Engineer: The starting design is a 93-residue minibinder against holo-[acyl-carrier-protein] synthase from Clostridia.

Target sequence: MIIGIGTDLVEVDRMEKAASRKNFMESYFTARERELFGRRNWKIQTIAGNFAVKEAVSKALGTGIGNVRLVDVEVLRDSLGKPVVHLHGYAKSHAQALGVDRIHASISHTGQQAMAFVVAEGGGM

Starting binder sequence: VTLQQVLRVASYDGDLAERLLRQIIRRDAGDRDKLEDHLFALEQFLGWAKEVYAAASAAARSGSPAALAEERRARETVRNFERAIRILRDFLS

Modelled complex:
Amino acid sequence: MIIGIGTDLVEVDRMEKAASRKNFMESYFTARERELFGRRNWKIQTIAGNFAVKEAVSKALGTGIGNVRLVDVEVLRDSLGKPVVHLHGYAKSHAQALGVDRIHASISHTGQQAMAFVVAEGGGM
Amino acid sequence: VTLQQVLRVASYDGDLAERLLRQIIRRDAGDRDKLEDHLFALEQFLGWAKEVYAAASAAARSGSPAALAEERRARETVRNFERAIRILRDFLS
């Protein structure tokens, strides 16, 4: 059963400017995410894609603006290169209360924007 | 006082959101990069609030009282984020 859907667009140039600030990267991305960015040569598309997924997940969970910390939505990659979402803190407990079993994420980008599409699934039989 | 509290409160109490934001500005006044990070966050969530308002506005075309009430709440949320952004930008200018 689909519990929620979220989409988001992130402007690459705004992300590039924000990512140059040390506090920004630590505030929004986990250590594992920053390691991922390093393995991908700090490509801004990867950073912007992860940020877009965090925002799309927050929308899909339906808590309203400001209730989910974006750092608590950790976005990594599996062996096939697909986005994998790990929830922490309030985001995790809220998703569990909603009966969310799986979060699916897809990332697309142009030279100017990264886009994420997210489906929160669960509440089966 | 955290920025996350400001973001949450902006959805229903613009005056409280402003008061909390001014406390954050006083605390972080010596750290321009941190204030720029706060501004980035407010701008991102304004974008989300505008999406909510656009959807509510489309639904309100039906004229139903519930849809009209939701449109009003969503519009006020946008105004609250715009107010917070103006305050922080004025400080940074």
């Amino acid at each position: 059963m689909i519990i929620g859907i979220g989409t988001d667009l992130v402007e690459v140039d705004r992300m590039e400017k924000a990512a140059s600030r040390k506090n920004f990267m630590e505030s929004y991305f986990t250590a594992r995410e920053r390691e991922l960015f390093g393995r991908r040569n700090w490509k801004i598309q990867t950073i912007a894609g992860n940020f877009a997924v965090k925002e799309a997940v927050s929308k899909a969970l339906g808590t309203g603006i400001g209730n989910v910390r974006l750092v608590d939505v950790e976005v990594l990659r599996d062996s096939l290169g697909k986005p994998v979402v790990h929830l922490h803190g309030y985001a995790k407990s809220h998703a569990q209360a909603l009966g969310v079993d799986r979060i699916h994420a897809s990332i697309s980008h142009t030279g100017q924007q990264a886009m994420a599409f997210v489906v929160a699934e669960g509440g089966g039989m | 006082v955290t920025l996350q509290q400001v973001l949450r409160v902006a959805s229903y109490d613009g005056d409280l959101a402003e008061r909390l934001l001014r406390q954050i500005i006083r605390r972080d006044a010596g750290d321009r990069d941190k204030l720029e990070d706060h501004l980035f966050a407010l701008e991102q969530f304004l974008g989300w609030a505008k999406e909510v308002y656009a959807a509510a506005s489309a639904a309100a075309r039906s004229g139903s009282p519930a849809a009209l009430a939701e449109e009003r709440r969503a519009r006020e949320t946008v105004r609250n984020f715009e107010r917070a952004i103006r305050i922080l930008r004025d400080f940074l200018s």

How does it sit?

Analyst: Mainly along its third helix. Binder F40 lies against target R14, A18, F24 and F51, and binder W48 against target S58, K59, G64 and I65. Binder D37, E43 and E51 form salt bridges with target R21, R14 and K59, respectively, while the first helix reaches the target's loop around G66. All structures here are computed rather than measured, as is every verdict on whether binding rises, falls or holds.

Engineer: What comes of L to V at position 7 and F to K at position 45?

Analyst: Predicted binding is stronger, and this variant becomes the running best. Binder V7 rests against target I65 and G66, which leucine only grazed. On the third helix, binder K45 keeps phenylalanine's contact with target I65 and adds a salt bridge to target E55. Lysine plausibly suits a spot with both greasy and acidic neighbors, though neither replacement is isolated.

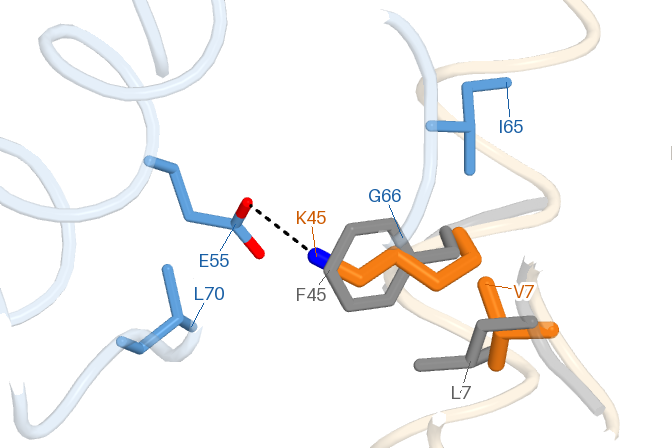
Replacements L to V at 7 and F to K at 45 near target E55, I65 and G66, with old side chains gray, new ones orange and target residues blue. Each close-up shows one of several predicted models, with close polar atoms joined by dashes; the text goes by what most predictions agree on, which may be fewer bonds.

Engineer: And D to Y at position 31 with D to E at position 33?

Analyst: The predicted effect is negative. Binder loop residue 31 loses its faint touch on target N23, while E33 lies against target R21 as aspartate did. Farther away, binder Q4 loses a hydrogen bond to the target's N67 backbone.

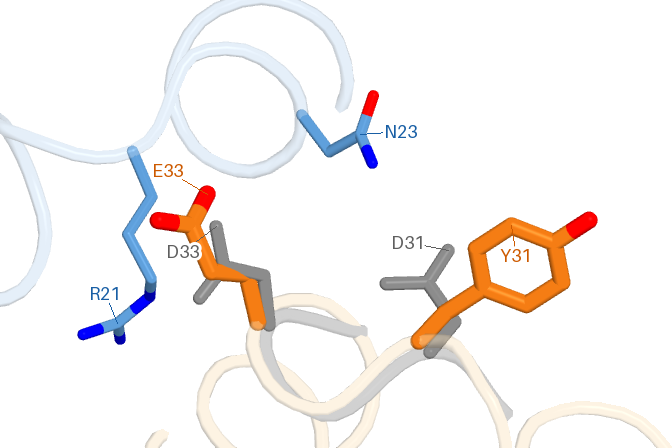
D to Y at 31 and D to E at 33, beside target R21 and N23.

Engineer: What about F to H at position 40 and W to Q at position 48?

Analyst: These are predicted to diminish binding sharply. Both large aromatics give way to smaller, more polar side chains, and no reliable pose emerges. Lost nonpolar packing is a likely cause, but the blame cannot be divided.

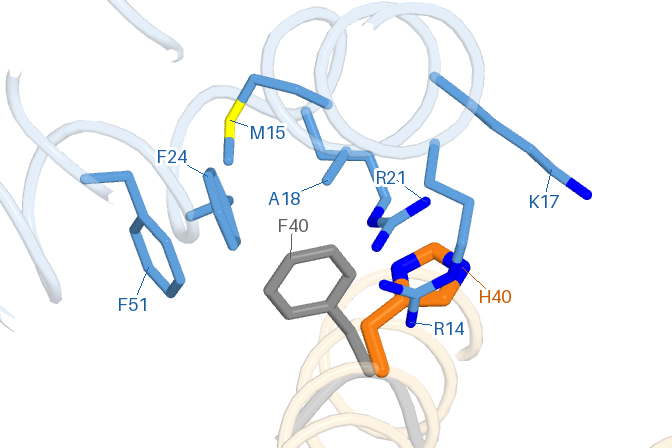
F to H at 40, overlaid on the earlier pose, among target R14, A18, F24 and F51.

Engineer: Suppose we take D to S at position 33 and E to Y at position 43.

Analyst: Predicted binding is weaker. Binder S33 hardly reaches target R21, and binder Y43 only brushes target R14, where glutamate made a salt bridge. Removing acids beside these arginines probably costs electrostatic attraction.

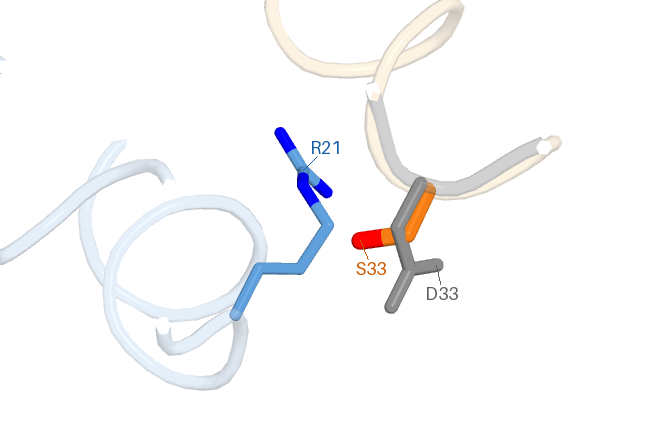
D to S at 33, next to target R21.

Engineer: How do F to M at position 40 and A to M at position 49 fare?

Analyst: The predicted effect is strongly negative, and the binder's placement is uncertain. Methionine is hydrophobic but lacks the flat ring that met target F24 and F51. It might also crowd position 49, where alanine just skimmed target I65.

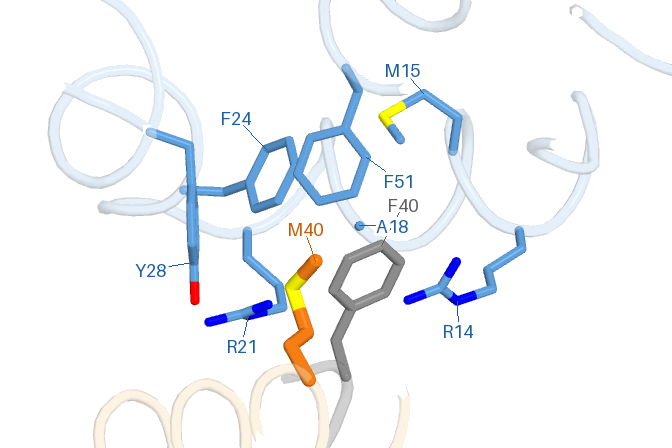
F to M at 40, with target R14, A18, F24 and F51.

Engineer: And E to L at position 36 with E to V at position 51?

Analyst: Predicted binding is far weaker, with no trustworthy pose. Binder E36 lay against target R21, and binder E51 paired with target K59, though close to the like-charged target D8. Nonpolar side chains cannot complement those basic residues, which may explain the drop.

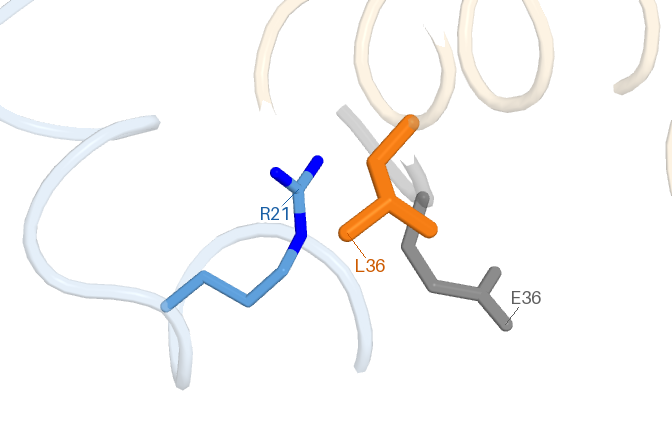
E to L at 36, beside target R21.

Engineer: What follows from D to W at position 37 and Q to Y at position 44?

Analyst: The pair is predicted to diminish binding greatly. Binder W37 shifts to target S27 and Y28, giving up aspartate's bridge to R21 and hydrogen bond to the F24 backbone. Binder Y44 trades a hydrogen bond with target R14 for one with D8, and touches V10, F51 and E55. The new contacts apparently fail to repay those lost.

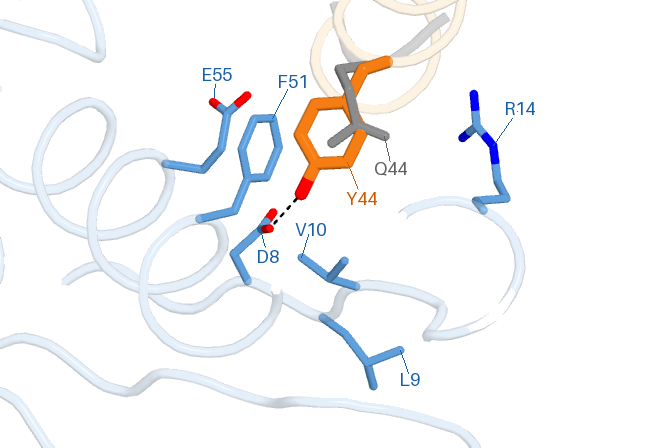
Q to Y at 44, among target D8, V10, R14, F51 and E55.

Engineer: What about T to D at position 2 and V to L at position 7?

Analyst: The predicted effect is positive, making this the running best. Binder position 2, in a loop, has no lasting target contact before or after, and the restored L7 only grazes target I65 and G66. Binder Q4 switches a backbone hydrogen bond from target N67 to V68. These contacts do not clearly explain the gain.

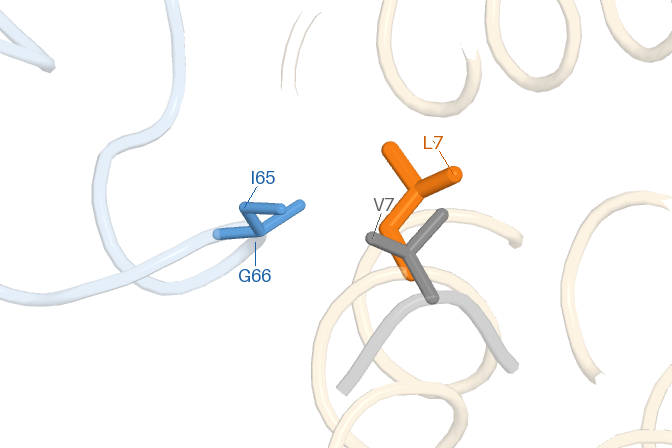
V to L at 7, near target I65 and G66.

Engineer: Then E to L at position 36 and E to R at position 51?

Analyst: Predicted binding is much weaker, and no dependable pose results. Arginine could pair with target D8, but would put positive charge beside target K59, glutamate's former partner. Both variants at position 51 also carry L36, so either site could be responsible.

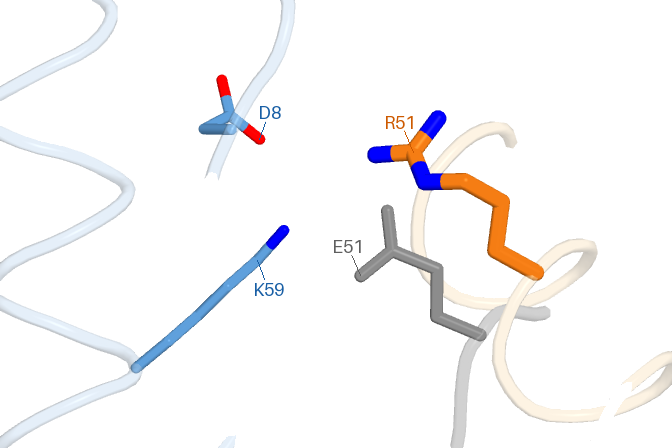
E to R at 51, with target D8 and K59.

Engineer: How about D to E at position 37 and K to Y at position 45?

Analyst: These have a large negative predicted effect. Binder E37 hydrogen-bonds to target S27 and leaves R21 and F24, although binder E36 picks up a bridge to R21. Binder Y45 contacts target I65 and G66 but cannot keep the salt bridge to E55. Charge is conserved at 37, so side-chain length may matter there.

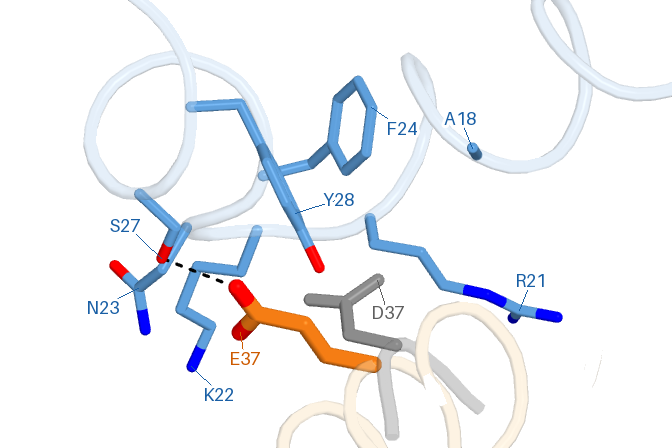
D to E at 37, near target R21, F24 and S27.

Engineer: And D to E at position 2 with R to E at position 8?

Analyst: They are predicted to diminish binding substantially. Binder E2 still has no stable partner. On the first helix, binder E8 keeps arginine's contact with target N67 but loses G66, and binder Q4 loses its bond to the target's V68 backbone. Despite small gains elsewhere, the charge reversal may unsettle the hold on this loop.

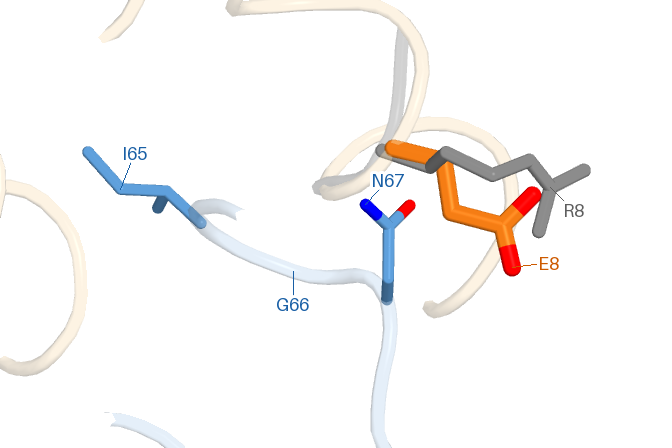
R to E at 8, beside target I65, G66 and N67.

Engineer: What happens with L to Y at position 7 and D to V at position 37?

Analyst: Predicted binding comes out weaker. Binder Y7 lies more fully against target I65 and G66. Binder V37 still touches target R21 and F24 but cannot form a salt bridge; binder D33 takes that over, perhaps an incomplete substitute. Binder Q44 also loses a hydrogen bond to target E55.

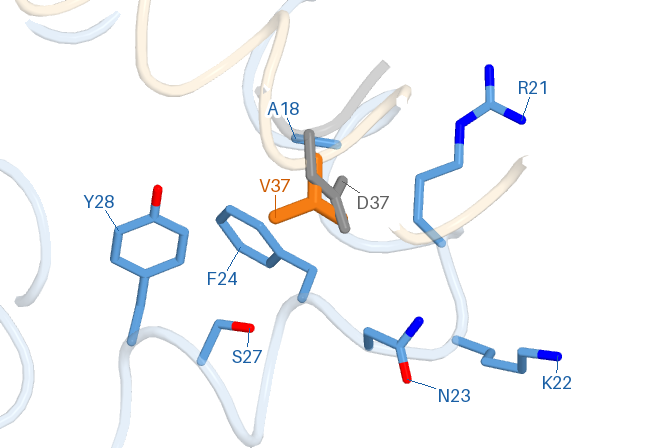
D to V at 37, with target R21 and F24.

Engineer: Consider F to Q at position 40 and A to Y at position 49.

Analyst: The predicted effect is heavily negative, leaving no credible pose. Glutamine brings a polar amide to the target's F24 and F51 patch, while tyrosine adds bulk near target I65. As before, losing F40 is confounded with enlarging A49.

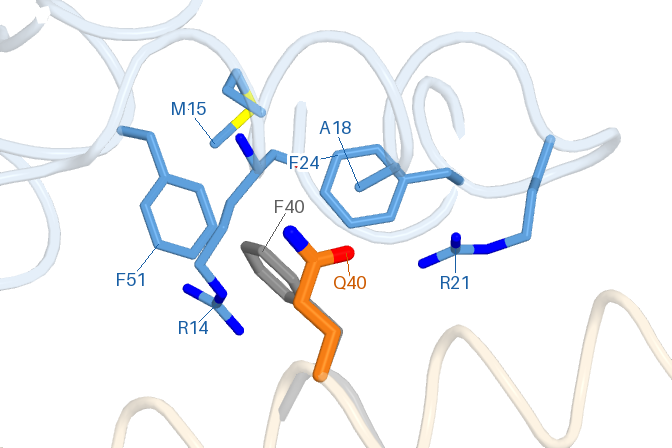
F to Q at 40, overlaid on the earlier pose, near target A18, F24 and F51.

Engineer: What of D to G at position 33 and F to L at position 81?

Analyst: Predicted binding is far weaker. Binder G33 scarcely meets target R21, and L81, on the fourth helix, loses phenylalanine's contact with target I65. Glycine may also loosen the third helix.

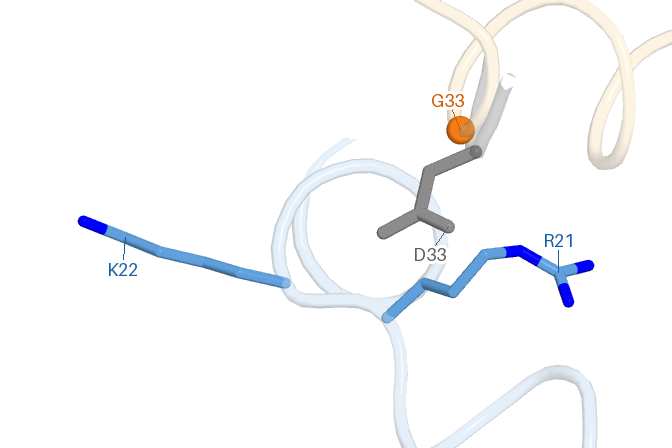
D to G at 33, beside target R21 and K22.

Engineer: And D to G at position 2 with Q to W at position 44?

Analyst: This variant is predicted to diminish binding. Binder G2, like aspartate, has no persistent contact. Binder W44 spreads over target V10, R14, F51 and E55 and keeps a hydrogen bond to E55, but binder F40 and E43 both lose hold of target R14. The bulky ring may disturb its neighbors.

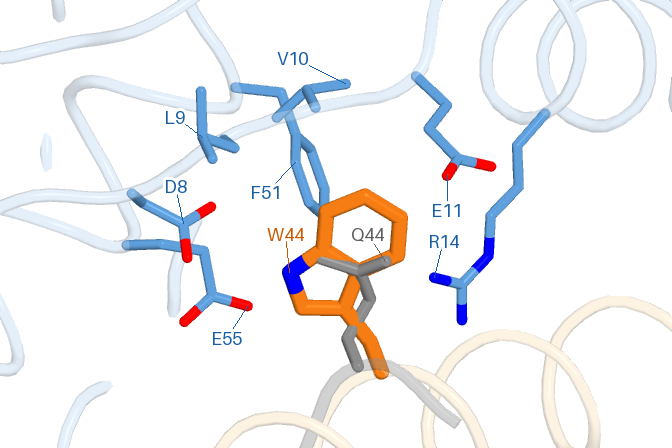
Q to W at 44, among target V10, R14, F51 and E55.

Engineer: What about D to W at position 33 and D to Y at position 37?

Analyst: The predicted effect is severely negative, and the pose is unresolved. Both acids facing target R21 become bulky aromatics, plausibly sacrificing charge pairing and fit together.

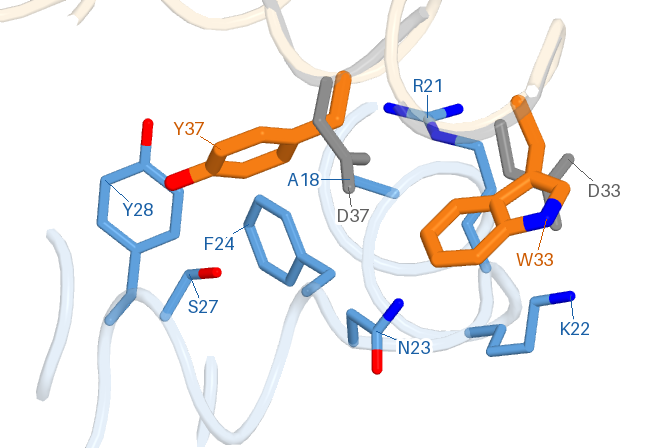
D to W at 33 and D to Y at 37, overlaid on the earlier pose, near target R21 and F24.

Engineer: How do A to I at position 41 and Q to R at position 44 fare?

Analyst: Together they are predicted to boost binding, giving a new running best. Binder I41 nestles against target Y28 and F51, where alanine hardly reached Y28. Binder R44 forms salt bridges with target D8 and E55, hydrogen-bonds to the L9 backbone and lies along V10 and F51. Binder K45 loses its bridge to target E55, while binder D37 gains hydrogen bonds to target N23 and the F24 backbone. Both replacements look complementary, so neither gets sole credit.

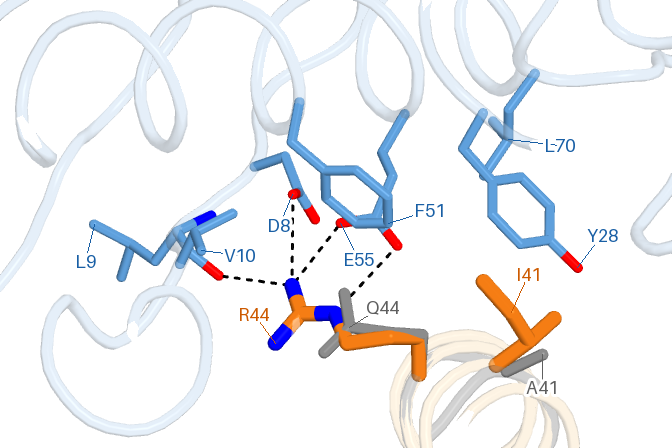
A to I at 41 and Q to R at 44, with target D8, L9, Y28, F51 and E55.

Engineer: And F to L at position 40 with I to V at position 41?

Analyst: Predicted binding is weaker. Binder L40 retains only target F24, losing R14, M15, A18 and F51, and binder V41 keeps target Y28 but loses F51. Binder K45 regains its bridge to target E55, yet the smaller side chains seem to underfill the hydrophobic patch.

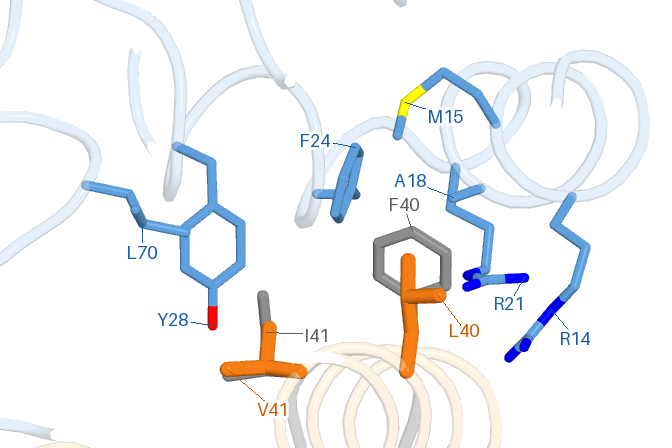
F to L at 40 and I to V at 41, near target M15, A18, F24 and Y28.

Engineer: Which design is best overall?

Analyst: The one carrying D2, I41, R44 and K45. Its predicted binding is far stronger than the starting design's, and its modelled interface is confident. In this complex, binder D2 also forms a salt bridge with target R69.

Final binder sequence: VDLQQVLRVASYDGDLAERLLRQIIRRDAGDRDKLEDHLFILERKLGWAKEVYAAASAAARSGSPAALAEERRARETVRNFERAIRILRDFLS

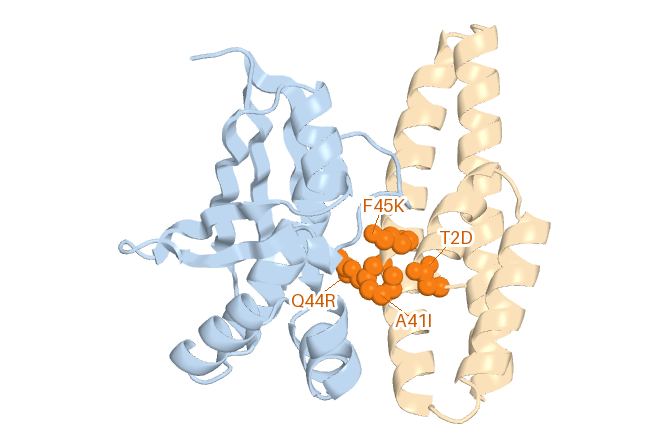
The final complex, with the target pale blue, the binder pale orange and side chains that differ from the start as orange spheres.

Engineer: So what does this target want from a binder?

Analyst: The predictions favor a hydrophobic center on the third helix: F40 and I41 against the target's patch of F24, Y28 and F51, and W48 by target I65, supported by K45 and F81. Around it they favor matched charges: a short acid at 37 and acids at 33 and 36 near target R21, glutamates at 43 and 51 for target R14 and K59, and arginine at 44 for target D8 and E55. Binder Q4 and R8 hold the target's G66 loop.

They disfavor shrinking the central hydrophobic residues or making them polar, removing those acids, reversing the charge at 8, and adding aromatic bulk at 37 or 44. Because replacements come in pairs, each preference at a single position remains an inference.